Problem: How can a small helical protein hold a surface that is greasy in the middle and charged around the edges? The target, a Uma2 family endonuclease from Chloroflexota, presents this mixture. Nonpolar side chains need to be covered, while nearby acids and bases need partners of opposite charge.

Solution: Replacements are made in a minibinder and judged against the baseline, the best design at that point. No laboratory measurement is involved: structures and binding effects alike are computational predictions.

Target sequence: MPGDAWDELVEGEIFRMSPPGYLHGKIEVRFITLLNNFVNAHQLGDVIGGEAGIYTHREPDSIRGVDVAFVSHQQMERAQSVTYLDVAPELIVEIMSPNDRWSDIMDKLEEYFAIGVKLVWVADPQRQEVLVYRSLVDVERLTPEDELKGDDVLPGFSAPVSELLQT

Starting binder sequence: DNGERFLEELQEIIDFFRRQGVDVSGLEGLYREVSANIDSMTPEDIEAVGRRHLADHPNLLIHFIPFLYMFVRRVALEAARQ

Predicted starting complex, target first:
């Protein structure tokens, strides 16, 4: 894992990121597995994990490592980079870690929606909630009794929040 | 000073939503009450103040609660490392 997988660039400045904890990794694998199985079964696009870098701003550059992203085949056809993704995923999943600042999560959300991301899921393993952002101001809170759905981004996708956040 | 840090981070949230054109008056009232009383407040007291000021602002409450919880957790982790 090169050093750039642990770094984020925000408006030309480098920020060193700590590796995530193992419980974060376990939850991440659950999201990747369920999303990738569904996306491949329906031939919708690509699921990307592993803190993959995505450009959120240019000149100066901002690059964010995302926990999980879904990119439709249509969007992927527009990509020109072979390193960091230079098109907006339709879906981003962010899984909270104990050391995160909420304002940093909010800054990421602003960046994602600015480049054209359609749907962001913010998973909180500690509180056992998923926040579904359809815009910066359109948020829905889901609990373990709820189903997480993919809207128009992943039509027909549904998974119990209790299964996604099971540790 | 953790009280000062909390208020600085809360101001960042207020500024964020103000930039989005959101009515932040509930957050501003929350800020003022916590600022005036922070030396005598537990995290549970702060949560109750937030629920009162944001009762009519459910989307803001959805953001305030995880903010508070994450802040308290970060402070606890820092204390454990000392």
């Amino acid at each position: 894992m090169p050093g750039d997988a642990w770094d984020e660039l925000v408006e030309g400045e480098i920020f060193r990121m700590s590796p995530p904890g193992y419980l974060h990794g376990k939850i991440e694998v659950r999201f990747i597995t369920l999303l990738n199985n569904f996306v491949n079964a329906h031939q919708l696009g690509d699921v990307i994990g592993g803190e993959a870098g995505i450009y959120t701003h240019r000149e100066p550059d901002s690059i964010r490592g995302v926990d999980v992203a879904f990119v439709s085949h249509q969007q992927m056809e527009r990509a020109q980079s072979v390193t960091y993704l230079d098109v907006a995923p339709e879906l981003i999943v962010e899984i909270m870690s104990p050391n995160d600042r909420w304002s940093d999560i909010m800054d990421k959300l602003e960046e994602y929606f600015a480049i054209g991301v359609k749907l962001v899921w913010v998973a909180d393993p500690q509180r056992q909630e998923v926040l579904v952002y359809r815009s910066l101001v359109d948020v829905e809170r889901l609990t373990p009794e709820d189903e997480l759905k993919g809207d128009d981004v992943l039509p027909g996708f549904s998974a119990p929040v209790s299964e996604l956040l099971q540790t | 000073d953790n009280g000062e840090r909390f208020l600085e981070e809360l101001q960042e949230i207020i500024d964020f939503f103000r930039r989005q054109g959101v009515d932040v008056s509930g957050l501003e009232g929350l800020y003022r009450e916590v600022s005036a009383n922070i030396d005598s407040m537990t995290p549970e007291d702060i949560e109750a103040v937030g629920r009162r000021h944001l009762a009519d602002h459910p989307n803001l409450l959805i953001h305030f609660i995880p903010f508070l919880y994450m802040f308290v957790r970060r402070v606890a982790l820092e204390a454990a490392r000392q």

In the starting model, binder helices 1 and 4 make the interface. Target Trp102 and Met106 lie at its nonpolar center, with target Leu131 and Val139 nearby. Target Arg101, Glu110 and Asp124 supply charge.

## Trial 1: Val22 to Thr with Arg74 to Phe

Problem: Binder Val22 sits in a loop and Arg74 on helix 4. What happens when the first becomes polar and the second trades its charge for an aromatic ring?

Solution: The pair is computed to be unfavorable, and the baseline stays. Arg74 lies against target Asn99 and Arg101 and hydrogen-bonds to the backbone of Asp100, despite the like charge of Arg101. Phe74 keeps only slight contact with Pro98 and Asn99. Thr22, like Val22, just grazes Val137. A likely reason is that phenylalanine cannot replace arginine's hydrogen bond, though the two replacements are not separated.

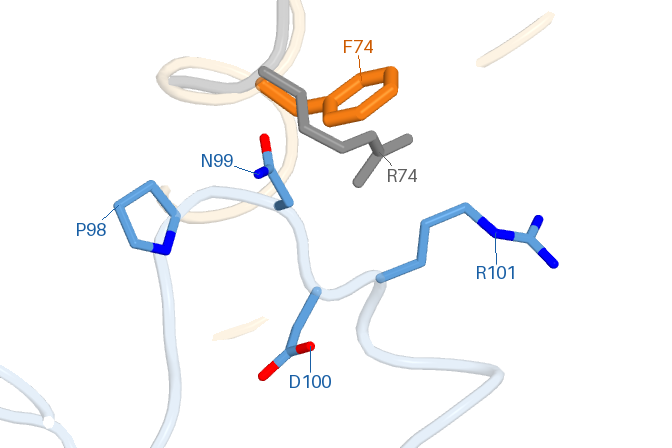
Arg74 to Phe, with the old side chain gray, the new one orange and target residues Pro98, Asn99, Asp100 and Arg101 blue. Throughout, dashed lines are the polar contacts of just the one model drawn; the discussion ignores those that don't recur across predictions.

## Trial 2: Phe67 to Arg

Problem: Binder Phe67 is on helix 4, facing the nonpolar center. Can a long, positively charged side chain serve there?

Solution: This replacement is strongly disfavored by the calculation, so the baseline is unchanged. Phe67 rests against target Trp102. With Arg67 the model settles on no reliable docked arrangement, so its new contacts cannot be read. The probable cause is charge placed where an aromatic side chain had met another aromatic one.

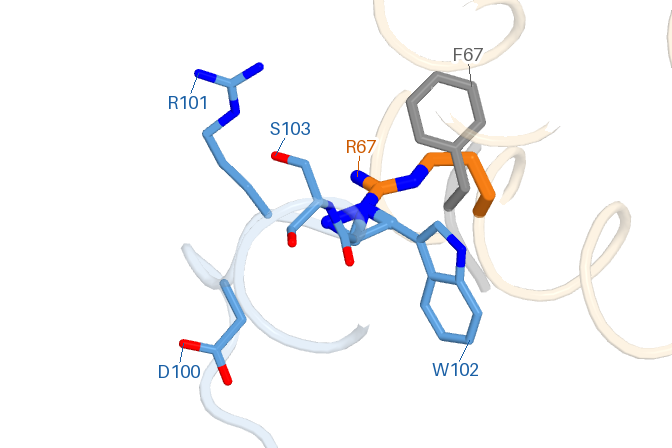
Phe67 to Arg, with target residues Asp100, Arg101, Trp102 and Ser103.

## Trial 3: Phe17 to Lys

Problem: Does binder position 17, on helix 1, accept a flexible, charged side chain in place of an aromatic ring?

Solution: Lys17 is computed to be strongly unfavorable, and the baseline carries on as before. Phe17 covers target Met106. Once lysine replaces it, no trustworthy pose emerges from which to read contacts. Presumably a positive charge is a poor match for methionine's nonpolar surface.

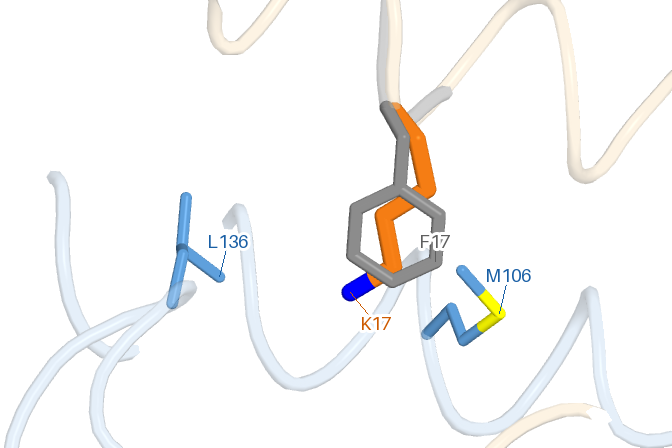
Phe17 to Lys, the variant laid onto the earlier design's pose, with target residues Met106 and Leu136.

## Trial 4: Met70 to Phe with Leu77 to Ile

Problem: Both residues are nonpolar and lie on helix 4 of the binder. Does it matter if one becomes aromatic and the other changes its branching?

Solution: The pair is computed to be nearly neutral and is not carried forward. Met70 touches target Met96, Asp100, Trp102 and Ile105; Phe70 keeps Met96 and Trp102 and adds Asp124. Ile77 stays against Pro98, as Leu77 does. Binder His63 loses its packing with Trp102. Nonpolar character survives at both positions, which may be why little changes.

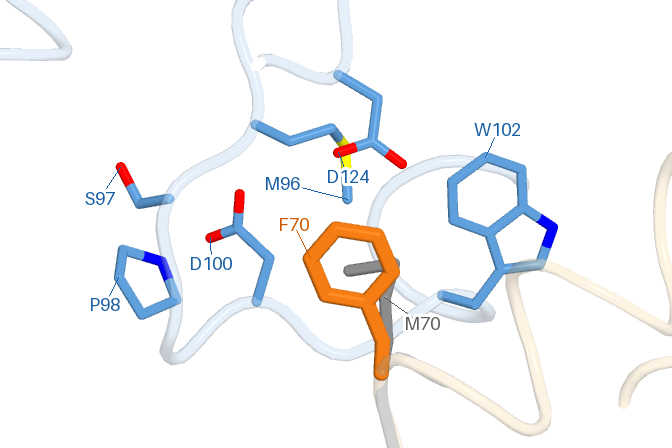
Met70 to Phe, the old binder laid onto the new pose, with target residues Met96, Ser97, Pro98, Asp100, Trp102 and Asp124.

## Trial 5: Phe17 to Asp with Gln20 to Tyr

Problem: On binder helix 1, an acid replaces one aromatic residue while a new aromatic residue appears one turn away. Can the second make up for the first?

Solution: Together they are strongly disfavored by the calculation; the baseline holds. Asp17 has no lasting contact with the target, whereas Phe17 covers Met106. Tyr20 keeps Gln20's hydrogen bond to Glu110 and also lies against Glu110 and Leu136. Elsewhere, binder Asn59 loses its contacts with Val137 and Val139. The loss of nonpolar cover at position 17 is a plausible cause, but the pair leaves each share unknown.

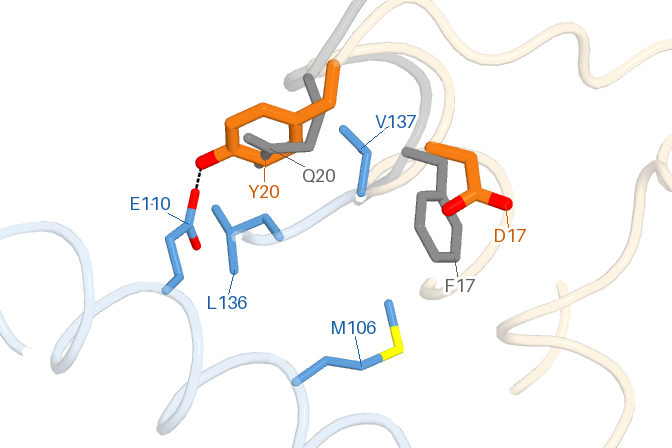
Gln20 to Tyr and Phe17 to Asp, with target residues Met106, Glu110, Leu136 and Val137.

## Trial 6: His63 to Phe

Problem: Binder His63, on helix 4, is aromatic and polar. Is the ring alone enough?

Solution: Phe63 is computed to be strongly unfavorable, leaving the baseline in place. His63 packs with target Trp102, Tyr133 and Val139 and hydrogen-bonds to Tyr133. Phe63 still meets Trp102 and Tyr133, but the hydrogen bond and the Val139 contact are gone. The missing polar partner for Tyr133 probably matters, since much of the ring packing remains.

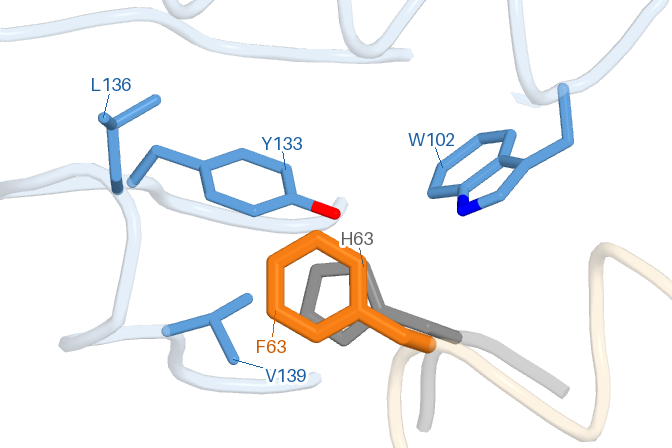
His63 to Phe, with target residues Trp102, Tyr133, Leu136 and Val139.

## Trial 7: Ile13 to Leu with Phe17 to Tyr

Problem: How sensitive is binder helix 1 to modest changes, one nonpolar residue for another and a hydroxyl added to a ring?

Solution: The calculation finds this pair about neutral, and the baseline remains. Ile13 packs with target Trp102 and Met106, but Leu13 makes only light contact with Trp102. Tyr17 lightly meets Met106 and Leu136 where Phe17 had covered Met106. These weaker contacts alone would suggest a loss, so they do not explain the result.

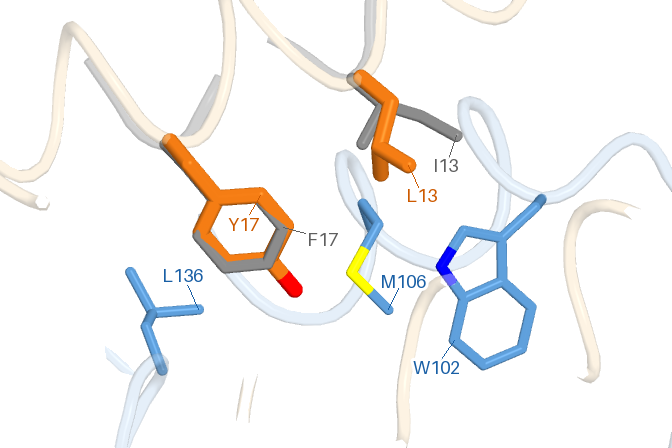
Phe17 to Tyr and Ile13 to Leu, with target residues Trp102, Met106 and Leu136.

## Trial 8: Ile13 to Met with Tyr69 to Arg

Problem: Binder Ile13 becomes a longer nonpolar residue, and Tyr69, on helix 4, becomes a base. Does the site accept both?

Solution: The two are computed to be roughly neutral, so nothing is carried forward. Met13 keeps Trp102 but not Met106. Arg69 still lies along target Arg127, now with like charges close together. Binder Phe16 and Phe17 both gain contact with Trp102. Those gains may offset the awkward charge pairing, though this is uncertain.

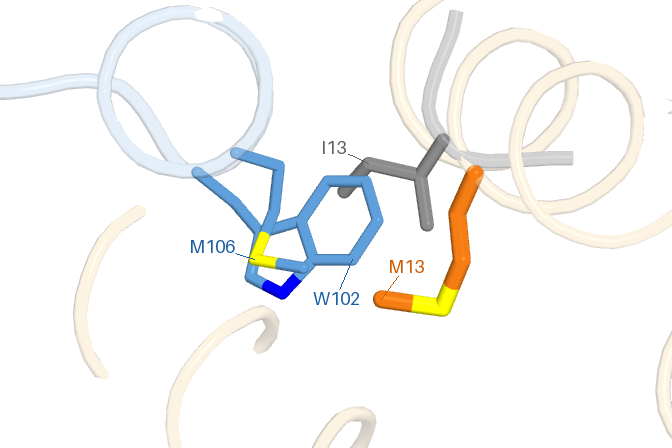
Ile13 to Met, with target residues Trp102 and Met106.

## Trial 9: Gln20 to Leu with Leu30 to Ile

Problem: Binder Gln20 sits on helix 1 between acidic and nonpolar target residues, while Leu30 is on helix 2. Does a greasier position 20 help when position 30 changes too?

Solution: The pair is computed to be favorable and becomes the new baseline. Gln20 hydrogen-bonds to target Glu110; Leu20 gives that up and packs against Leu136. Position 30 has no lasting target contact before or after. Matching leucine with leucine is a reasonable explanation, but the contribution of Ile30 is not isolated.

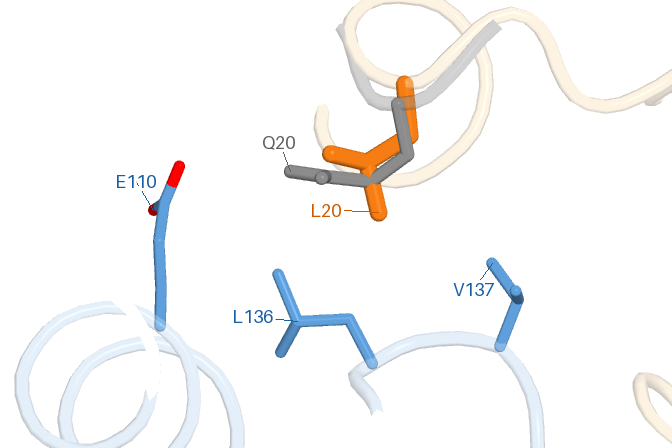
Gln20 to Leu, with target residues Glu110, Leu136 and Val137.

## Trial 10: His63 to Asn

Problem: Binder position 63 can also be polar without a ring. Is the smaller asparagine sufficient?

Solution: Asn63 is favored by the calculation and joins the baseline. In the previous baseline, His63 packs with target Trp102, Met106, Tyr133 and Val139 and hydrogen-bonds to Tyr133. Asn63 keeps the Trp102 contact and that hydrogen bond. Nearby, binder Phe16 reaches Leu136 and Asn59 hydrogen-bonds to the backbone of Val139. Asparagine's smaller size may let its neighbors settle better, while its polarity still serves Tyr133.

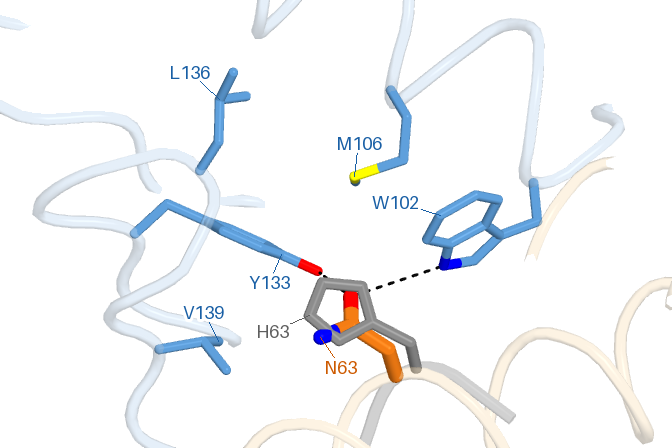
His63 to Asn, with target residues Trp102, Met106, Tyr133, Leu136 and Val139.

## Trial 11: Glu9 to Gln with Arg19 to His

Problem: Two charged residues of binder helix 1 face target residues of opposite charge. What if both charges are weakened or removed?

Solution: This pair is disfavored by the calculation, and the baseline stands. Glu9 forms a salt bridge with target Arg101, which Gln9 only grazes. Arg19 forms one with Glu110, and His19 makes no lasting contact. Binder Arg74 also loses its hydrogen bond to the backbone of Asp100. Lost charge pairing is the likely reason, without showing which replacement costs more.

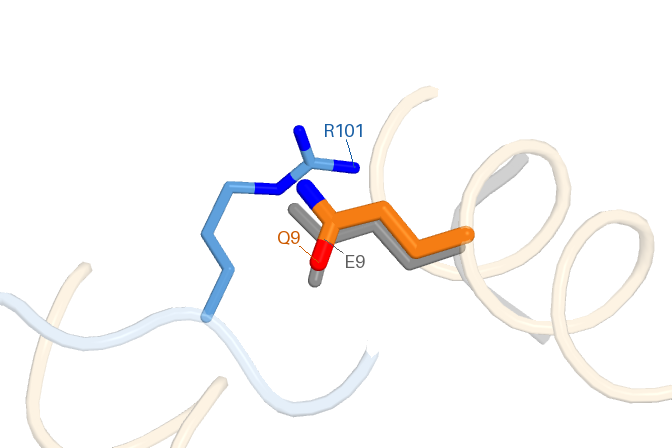
Glu9 to Gln, with target residue Arg101.

## Trial 12: Ile13 to Val with Arg73 to Lys

Problem: Each replacement here keeps its chemical class, nonpolar on binder helix 1 and basic on helix 4. Is class enough?

Solution: The result is computed to be about neutral, and the baseline is kept. Val13 holds the contact with target Trp102. Lys73 retains Arg73's packing with Pro98 and Gln126 and its salt bridge with Asp124. Preserved contacts fit the small effect.

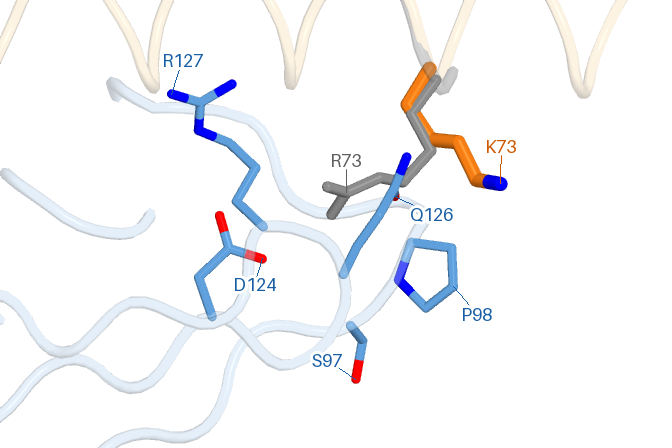
Arg73 to Lys, with target residues Ser97, Pro98, Asp124, Gln126 and Arg127.

## Trial 13: Asn63 to His with Val75 to Ala

Problem: What if histidine returns to binder position 63 while Val75, elsewhere on helix 4, is trimmed?

Solution: Together they are computed to be unfavorable; Asn63 stays in the baseline. His63 regains packing with target Met106, Tyr133 and Val139 and keeps the Tyr133 hydrogen bond. However, binder Phe16 loses Leu136 and Asn59 loses its hydrogen bond to the backbone of Val139. Position 75 has no lasting target contact either way. The bulkier ring may disturb its neighbors, in line with the earlier single replacement, but Ala75 could contribute.

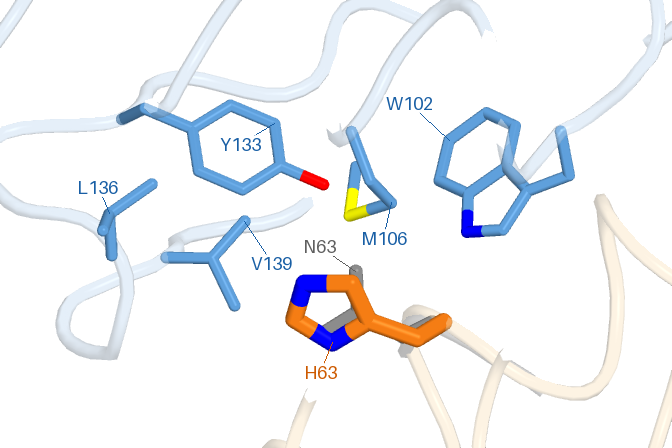
Asn63 to His, with target residues Trp102, Met106, Tyr133, Leu136 and Val139.

## Trial 14: Glu12 to Gln with Met70 to His

Problem: Binder Glu12 loses its charge and Met70 becomes a polar ring. Can the interface adapt?

Solution: The calculation calls the pair about neutral, and the baseline does not move. Gln12 keeps the hydrogen bond to target Ser103 but not the salt bridge with Arg101. His70 retains Met96 and Trp102 and gains a hydrogen bond to Asp124. That new polar contact may compensate for the lost charge pair.

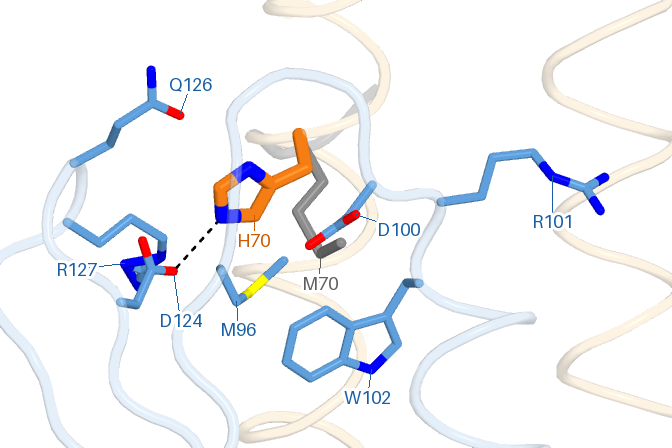
Met70 to His, with target residues Met96, Asp100, Arg101, Trp102, Asp124, Gln126 and Arg127.

## Trial 15: Glu8 to Arg

Problem: Does reversing the charge at binder position 8, on helix 1, affect binding?

Solution: Arg8 is computed to be essentially neutral, so the baseline continues. Neither Glu8 nor Arg8 has a lasting target contact, which fits the small effect.

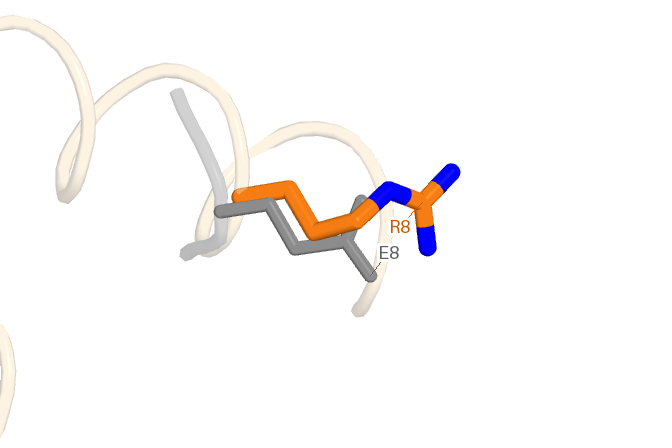
Glu8 to Arg, with no target residue close enough to be drawn.

## Trial 16: Ser35 to Ala with Pro66 to Ser

Problem: Binder Ser35 is on helix 2 and Pro66 on helix 4. What follows when the first loses its hydroxyl and the second becomes small and polar?

Solution: The pair is favored by the calculation and enters the baseline. Pro66 lightly meets target Leu131; Ser66 makes similarly light contact with Met96, Trp102 and Leu131. Position 35 stays away from the target. Binder Asn59 gains Val137, and Ile62 gains Leu131 and Glu140. Those neighboring gains may explain the improvement, but neither replacement can be credited alone.

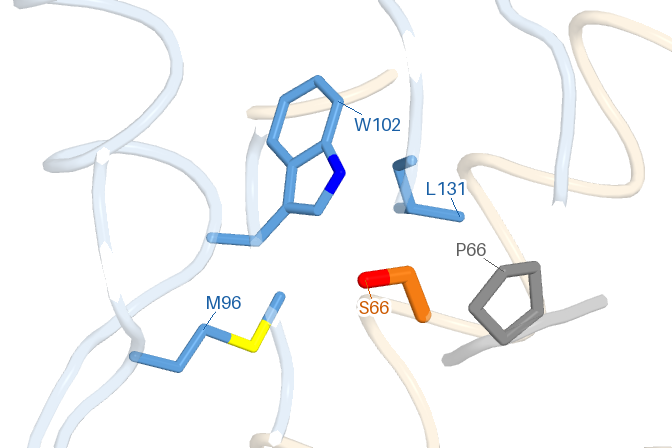
Pro66 to Ser, with target residues Met96, Trp102 and Leu131.

## The final design

This last baseline is the overall best, computed to be far more favorable than the start. It carries Leu20, Ile30, Ala35, Asn63 and Ser66.

Final binder sequence: DNGERFLEELQEIIDFFRRLGVDVSGLEGIYREVAANIDSMTPEDIEAVGRRHLADHPNLLINFISFLYMFVRRVALEAARQ

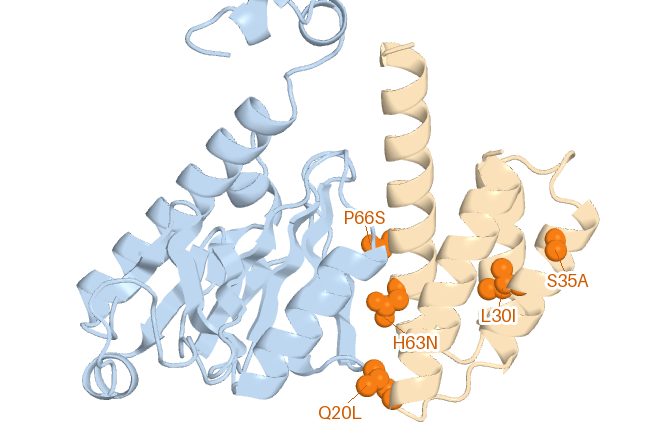
The whole final complex, target pale blue and binder pale orange, with side chains that differ from the start shown as orange spheres.

## What this target wants from a binder

Problem: Which features should a new binder keep?

Solution: The predictions favor nonpolar cover over target Trp102, Met106 and Leu136. Binder Phe67 and Phe17 should stay aromatic and uncharged: arginine at 67 and lysine at 17 are each strongly disfavored alone. Position 13 accepts several nonpolar residues, though only in paired trials. Leucine at 20 looks useful beside Leu136, with Ile30's share unresolved.

Position 63 wants a polar side chain that can hydrogen-bond to target Tyr133. Asparagine is preferred to histidine, and phenylalanine is best avoided.

Around the rim, the predictions favor keeping Glu9 opposite Arg101, Arg19 opposite Glu110, and Arg74 near Asp100, although the supporting losses all come from pairs. A base at 73 suits Asp124, and lysine appears to serve as well as arginine. Positions 12 and 70 seem more tolerant, again from paired evidence. Above all, avoid placing charge in the nonpolar center.